# Side-chain swaps in a nanobody against a Hymenobacter monooxygenase

The target was an antibiotic biosynthesis monooxygenase from Hymenobacter, or possibly one domain of it.

Target sequence: MKEDPRICLTVHYWAQSGRSAEVIAFLRMVALGNAQEPGMLDFQVYQAECDPHRILVYEVFVDQAGLDAHRASDHYDTYVRGGVFPLLRERTVEAYRPAFYQP

The binder began as a 124-residue nanobody: QVQLVESGGGLVQAGDSLRVSCAGSGFIFRLFGMGWFRQAPGKEREFVASISEDGTIYYADSVRGRFTISRDNAESMMYLQMNSLKPEDTAVYYCAAKVLLGGTPLSEDGVNYWGQGTQVTVSS

The two are predicted to dock like this:
């Protein structure tokens, strides 16, 4: 049985009232920094249709080392920890493995 | 790490001019509105001036006409030229940065990153 080492995350951010545009701006800066990470495979940001302060981030890392490098990066510290987190009411993270390969 | 490092403070006499500077590093400077706040001993920190990412400028009424804010995105610097200084301008001057400031004056509660401050003292 082949084990896929990829780590997929869903991150839900609930922005404080009136602060969602800033959260998204910080996430765009994260995306710019991610381009220099060999372990980052995908980084997508979505805003909920019915509630503009609900933001979903979908991330795929090549393996655990890729995720660890992302969380240790300067752009994560600057823009996620220093930018996004202070603007939130709540955040949650769930981790997933790929369920199957598409032939 | 984000750093906002103020410099250029000092002791001057009333009527003198002084220029304070803020060097930004560790973030994409051109995407942030920048501003100056000041705090005199025993007083609340107050807005002095702001300059948005697109160049929109606001001044507190108490400094308008005497102070000039500017920025140099290529050098990641912001400046405050302070002319005709008065003893009531005596304070610690703080650099501040806010993403997506836009066409509004910078509010203290909206600031994302703060500097450590530089002392300006104006003697009579």
């Amino acid at each position: 049985m082949k084990e896929d080492p990829r780590i997929c995350l869903t991150v839900h951010y609930w922005a404080q009232s009136g602060r969602s545009a800033e959260v998204i701006a910080f996430l765009r800066m994260v995306a710019l920094g991610n381009a220099q990470e060999p372990g980052m495979l995908d980084f997508q940001v979505y805003q909920a249709e019915c509630d503009p302060h609900r933001i979903l981030v979908y991330e795929v890392f090549v393996d655990q080392a890729g995720l660890d490098a992302h969380r240790a990066s300067d752009h994560y510290d600057t823009y996620v920890r220093g930018g996004v987190f202070p603007l939130l009411r709540e955040r949650t993270v769930e981790a997933y493995r790929p369920a199957f390969y598409q032939p | 790490q984000v750093q906002l490092v103020e410099s250029g403070g000092g002791l001057v006499q009333a009527g003198d001019s002084l220029r304070v500077s803020c060097a930004g590093s560790g973030f994409i400077f051109r995407l942030f509105g920048m501003g100056w706040f000041r705090q005199a001993p025993g007083k609340e920190r107050e807005f002095v001036a702001s300059i948005s990412e697109d160049g929109t400028i606001y001044y507190a009424d108490s400094v308008r006409g005497r102070f000039t804010i500017s920025r140099d995105n290529a050098e990641s610097m912001m400046y405050l030229q302070m002319n005709s200084l008065k003893p009531e301008d005596t304070a610690v001057y703080y650099c501040a940065a806010k993403v997506l400031l836009g066409g509004t004056p910078l509010s203290e509660d909206g600031v994302n990153y703060w500097g450590q401050g530089t002392q300006v003292t104006v003697s009579s």

The site lay on the target's helices, in one stretch from Arg19 to Met29 and another from Asp74 to Leu87. Numbering runs sequentially along each chain, without an antibody scheme. All structures and binding effects here are computed estimates that only experiments could confirm. Each design was built on and compared with the best one so far, called the template.

Design 1. Introducing Phe27Ser was predicted to lower binding sharply. In the binder's CDR1 loop, Phe27 had rested against target Tyr79, and with serine the model could not place the nanobody reliably. A small polar side chain probably could not replace that hydrophobic contact.

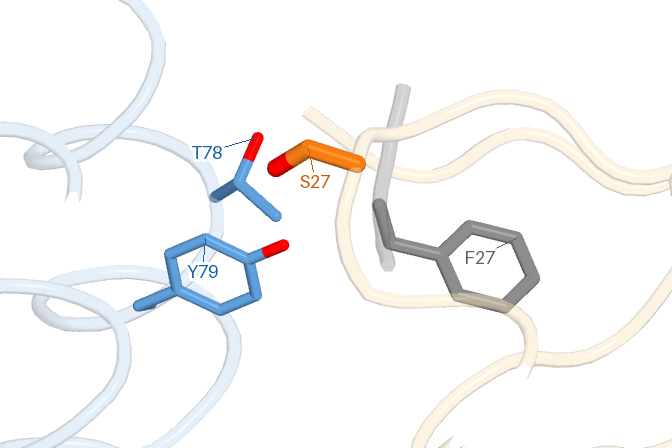
Phe27Ser laid onto the template's pose, with the old side chain in gray, the new one in orange and target Thr78 and Tyr79 in blue. The close-ups each come from a single predicted structure, whose polar contacts are dashed; some don't hold up in repeat predictions, and the text doesn't count them.

Design 2. For Gly26Asn, the computed call was no real difference. This CDR1 position hydrogen-bonded to target Thr78 through its backbone both before and after, and such a bond needs no particular side chain. The template stayed.

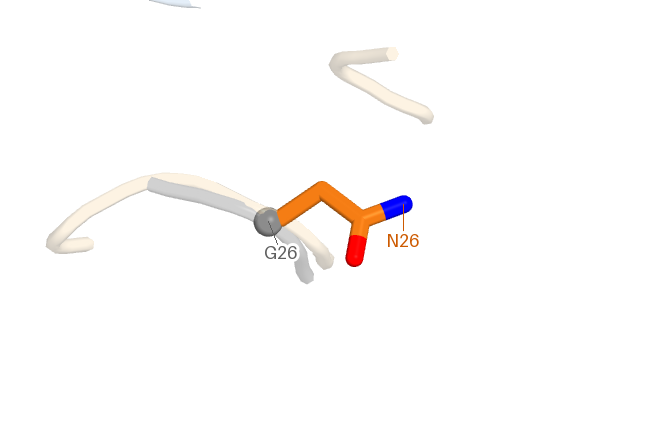
Gly26Asn, with no target residue near enough to draw.

Design 3. Together, Ile28Pro, Ile57Thr and Pro105Ala weakened predicted binding and left the pose uncertain. Binder Ile28 had touched target Met29 and made a backbone hydrogen bond to Tyr79, while the other two positions had no steady contact. Proline lacks a backbone NH and restricts loop shape, making it a suspect, though its effect was not isolated.

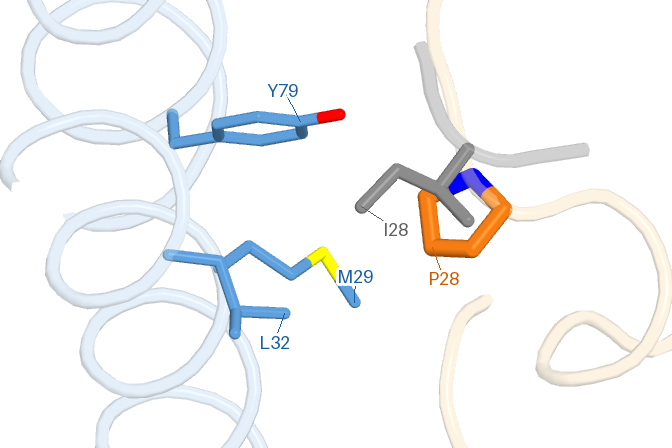
Ile28Pro beside target Met29, Leu32 and Tyr79.

Design 4. The expected effect of Phe27Trp with Gly110Leu on affinity was strongly detrimental, and no dependable pose emerged. Tryptophan may have been too bulky against target Tyr79. Alternatively, leucine may have strained CDR3, where Gly110 had only grazed target Arg19 and Glu22.

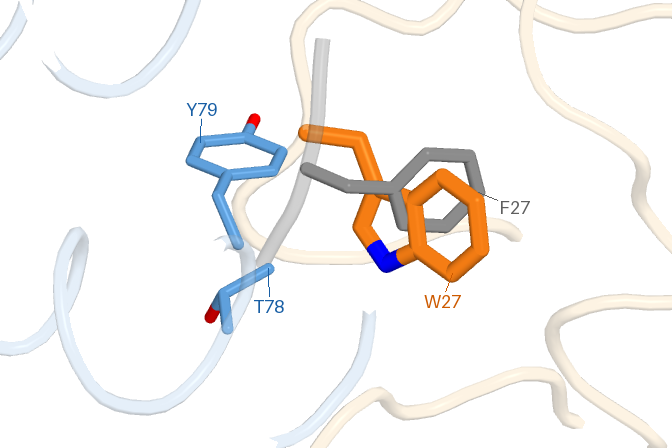
Phe27Trp overlaid on the template's pose, near target Thr78 and Tyr79.

Design 5. With Leu100Asn and Tyr113His, predicted affinity sank far below the template's, and the binder had no clear placement. In CDR3, Leu100 had covered target Ala21 and Ala25. Binder Tyr113 had lain against target Phe26 and Gly82 and hydrogen-bonded to the Thr78 backbone. Both swaps put smaller, more polar groups on largely nonpolar surfaces, so either could have hurt.

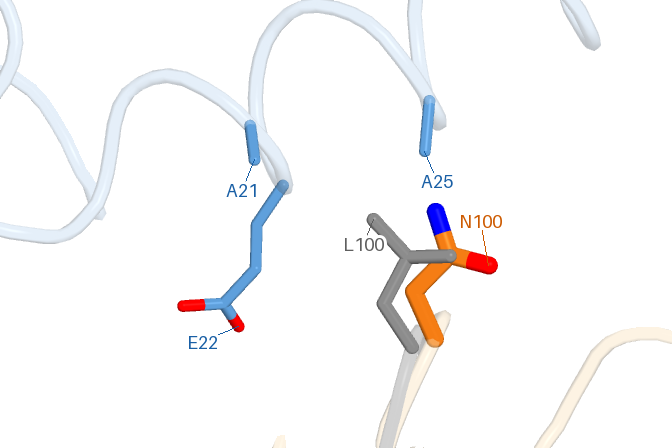
Leu100Asn overlaid on the template's pose, near target Ala21, Glu22 and Ala25.

Design 6. Introducing Gly26Arg was predicted to raise binding, and this design became the template. The contacts did not explain the gain, since the backbone hydrogen bond to target Thr78 gave way to a glancing touch.

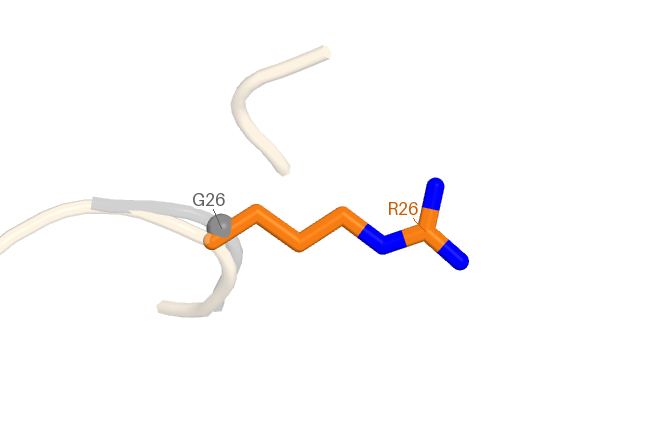
Gly26Arg, with no target residue within drawing range.

Design 7. For Tyr113His alone, the computed call was much worse, with no trustworthy pose. Histidine kept a ring, but a smaller and more polar one that probably covered target Phe26 and Gly82 poorly. This swap might by itself have accounted for design 5.

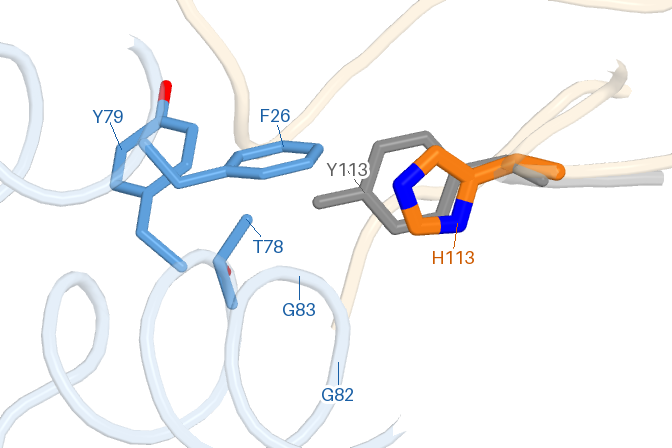
Tyr113His among target Phe26, Thr78, Tyr79, Gly82 and Gly83.

Design 8. Tyr113Ala in the binder greatly weakened predicted binding and again left the pose unresolved. A methyl group presumably could not fill the space the ring had occupied against target Phe26 and Gly82.

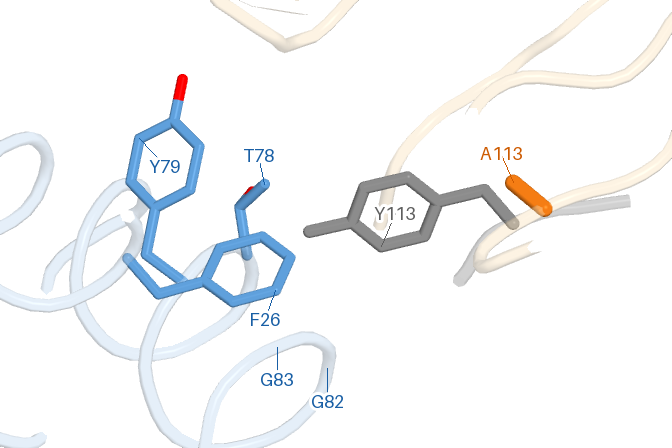
Tyr113Ala with target Phe26, Thr78, Tyr79, Gly82 and Gly83.

Design 9. The expected effect of Leu100Gln with Gly110Pro was a large loss of affinity, with no settled pose. Glutamine brought a polar amide to target Ala21 and Ala25. Proline stiffened the binder where Gly110, in this template, made a backbone hydrogen bond to target Arg19. Either could have been responsible.

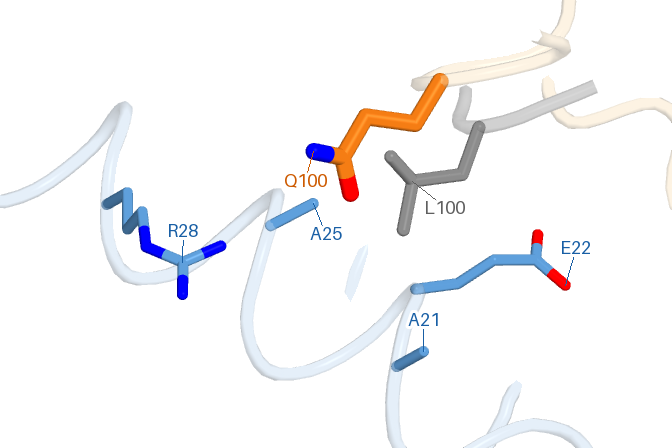
Leu100Gln near target Ala21, Glu22, Ala25 and Arg28.

Design 10. The Arg26Lys and Leu100Phe variant's predicted affinity fell well below the template's, and its placement was uncertain. Lysine kept the charge of a binder residue that only brushed target Thr78. Phenylalanine put a broad, rigid ring where leucine had fitted against target Ala21 and Ala25, so shape may have mattered, though the swaps were not separated.

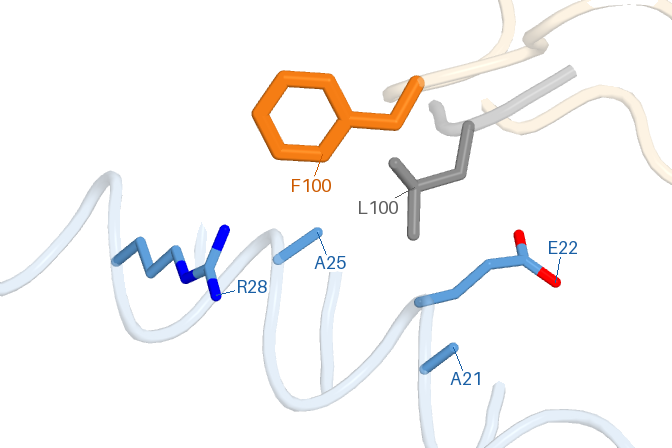
Leu100Phe near target Ala21, Glu22, Ala25 and Arg28.

Design 11. Introducing Ile28Asp, Leu31Ile and Lys98Arg was predicted to lower binding. Binder Asp28 kept the backbone bond to target Tyr79 and touched Met29, while binder Ile31 reached target Ala25 as well as Met29. Binder Arg98, like the lysine, formed a salt bridge with target Glu22 but sat near the positive Arg19. Elsewhere, binder Arg26 gained contacts with target Asp74 and Tyr79, and binder Phe32 moved from Met29 to Tyr79. These contacts did not clearly explain the loss, though a carboxylate against methionine may have been costly.

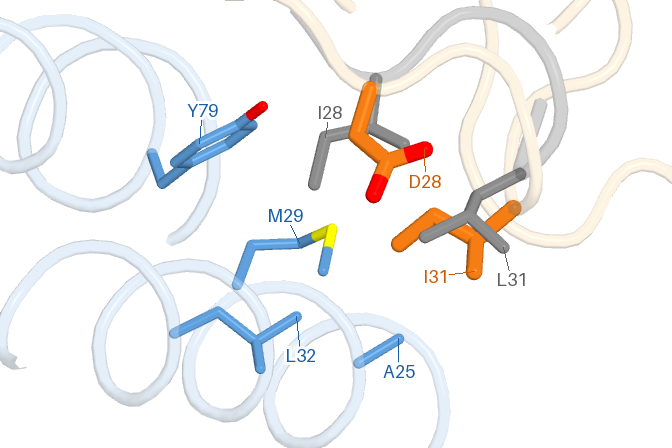
Ile28Asp and Leu31Ile with target Ala25, Met29, Leu32 and Tyr79.

Design 12. For Arg26His, Phe32Leu and Asp109Leu, the computed call was far worse, without a reliable pose. Binder Phe32, in CDR1, had leaned on target Phe26 and Met29, whereas binder Arg26 and Asp109 only skimmed target Thr78 and Arg19, respectively. The design lost a ring and charges of both signs at once, so the cause remained open.

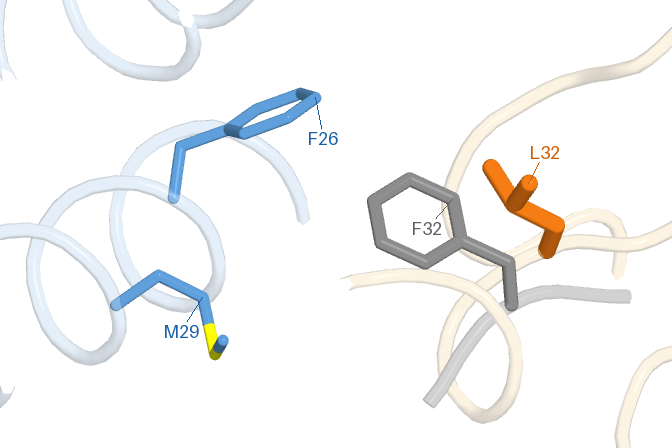
Phe32Leu beside target Phe26 and Met29.

Design 13. Phe27Val with Ile28Met in the binder severely weakened predicted binding and left no convincing pose. Valine is hydrophobic but short and branched near the backbone, so it may not have reached target Tyr79 as phenylalanine had. Methionine could also have disturbed the binder's neighboring backbone bond to that tyrosine.

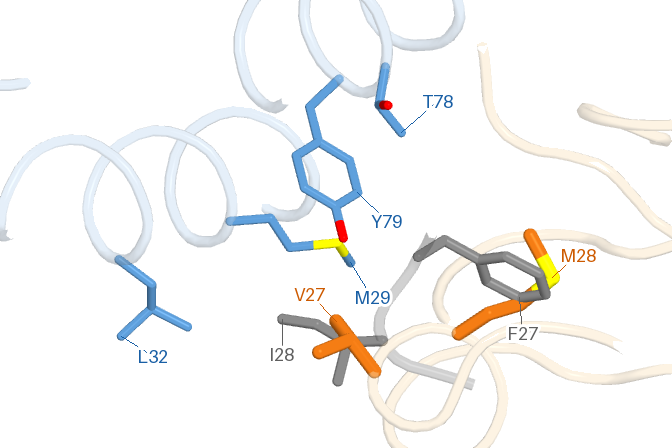
Phe27Val and Ile28Met overlaid on the template's pose, near target Met29, Leu32, Thr78 and Tyr79.

Design 14. From Thr56Ser, essentially no effect on affinity was expected. Neither side chain at this CDR2 position made steady contact with the target, which probably explained the indifference. The template was unchanged.

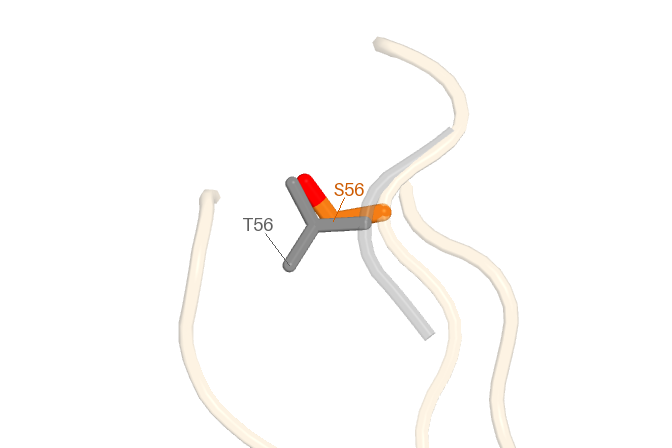
Thr56Ser, with no target residue close enough to show.

Design 15. With Arg26Asn, Phe27Met and Tyr113Val, predicted affinity dropped far below the template's, and the model found no firm placement. The swaps undid the helpful arginine and removed the rings facing target Tyr79 and Phe26. Given designs 7 and 8, valine at binder position 113 was a likely contributor, so little could be learned about methionine.

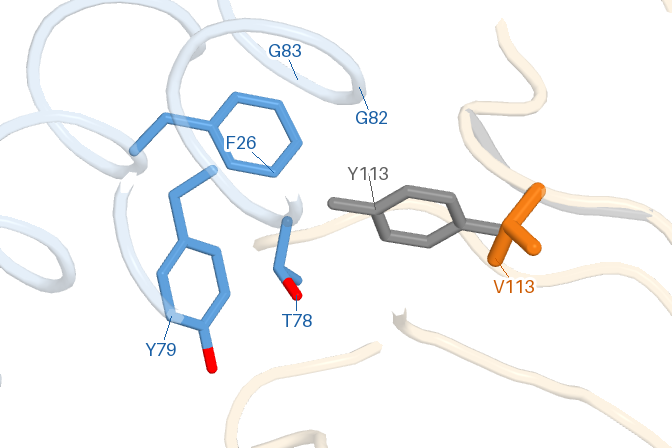
Tyr113Val overlaid on the template's pose, among target Phe26, Thr78, Tyr79, Gly82 and Gly83.

Design 16. Introducing Leu100Phe and Tyr113Gly was predicted to lower binding steeply. Binder Phe100 touched target Ala25, Arg28 and Met29 but left Ala21, and binder Gly113 held none of the tyrosine's contacts. Binder Val99 also lost its packing on target Glu22, and binder Phe32 shifted from Met29 to Tyr79. The new contacts at position 100 apparently could not make up for uncovering target Phe26 and Gly82.

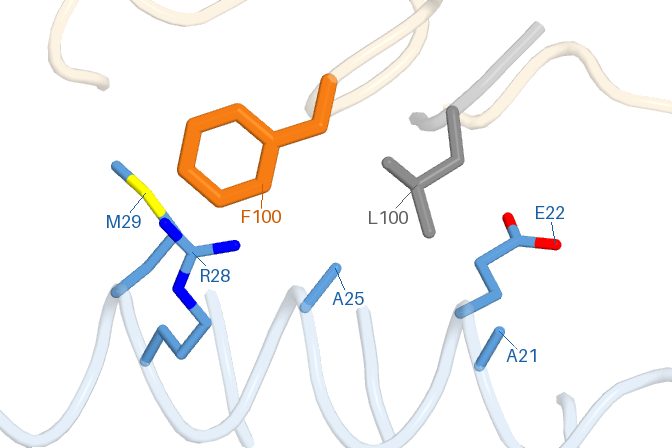
Leu100Phe with target Ala21, Glu22, Ala25, Arg28 and Met29.

Design 17. For Phe27Leu with Tyr113Phe, the computed call was better, and both swaps entered the template. Binder Phe113 kept the packing on target Phe26 and Gly82 while giving up the hydrogen bond to Thr78, suggesting that the ring mattered more than the hydroxyl. Binder Leu27 touched target Thr78 and Tyr79 only lightly. The contacts showed no obvious source for the gain, and neither swap could be credited alone.

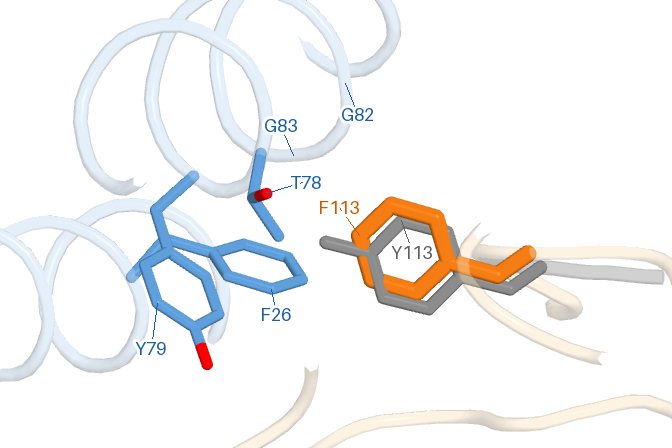
Tyr113Phe among target Phe26, Thr78, Tyr79, Gly82 and Gly83.

Design 18. Phe32Arg, Ile57Thr and Tyr58Asn in the binder strengthened predicted binding and were carried forward. Binder Arg32 gave up the ring's contacts with target Phe26 and Met29, and the two CDR2 positions still had no steady contact. Binder Leu27, however, now packed against target Asp74 and Thr78 and made a backbone hydrogen bond to Tyr79. Binder Ile28 lost its hold on target Met29 and Tyr79, and binder Lys98 was no longer close to target Arg19. A reseated CDR1 and less charge repulsion may have helped, but no single swap was isolated.

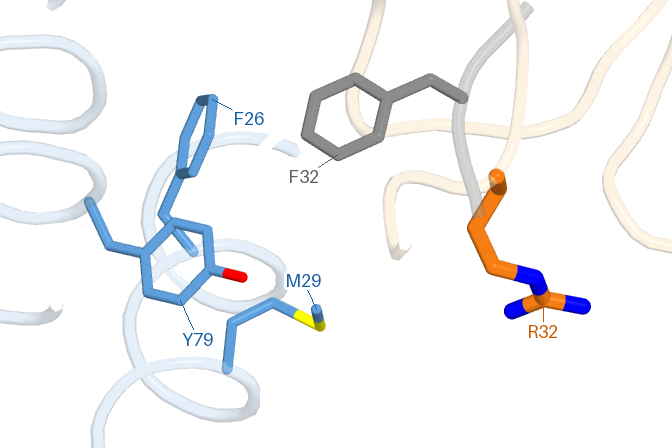
Phe32Arg with target Phe26, Met29 and Tyr79.

Design 18 was the best overall, carrying Gly26Arg, Phe27Leu, Phe32Arg, Ile57Thr, Tyr58Asn and Tyr113Phe. It was predicted to bind far better than the starting nanobody, with moderate confidence in its modelled interface.

Final sequence: QVQLVESGGGLVQAGDSLRVSCAGSRLIFRLRGMGWFRQAPGKEREFVASISEDGTTNYADSVRGRFTISRDNAESMMYLQMNSLKPEDTAVYYCAAKVLLGGTPLSEDGVNFWGQGTQVTVSS

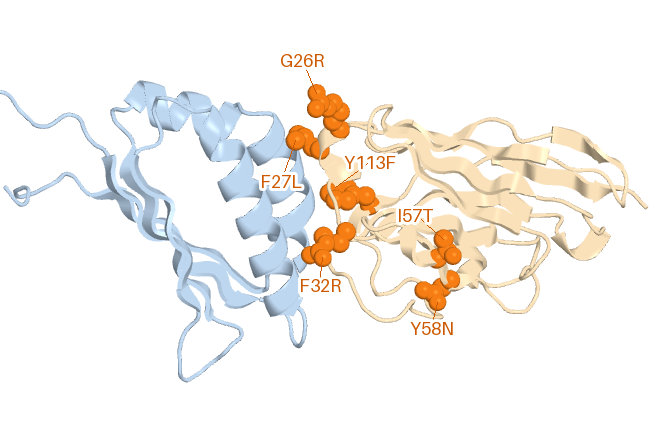
The final complex, with the target in pale blue, the binder in pale orange and side chains that differ from the start as orange spheres.

The predictions favored a mostly hydrophobic interface carried by binder positions 27, 99, 100, 112 and 113. Position 27 suited leucine, nestled among target Asp74, His75, Thr78 and Tyr79 with a backbone bond to the last. Position 113 needed a six-membered aromatic ring against target Phe26 and Gly82, with the hydroxyl dispensable. Between them, the aliphatic Val99 and Leu100 covered target Ala21, Glu22, Ala25 and Phe26. The amide of binder Asn112 hydrogen-bonded to target Glu22 while resting on Phe26, although neither it nor Val99 was ever varied. Arginine at binder position 26 also helped, for unclear reasons.

The clearest things to avoid were serine at binder position 27 and histidine or a small side chain at 113. Every design that replaced binder Leu100 or Gly110 also fared badly in the predictions, though always alongside another swap, so keeping both was the safer choice.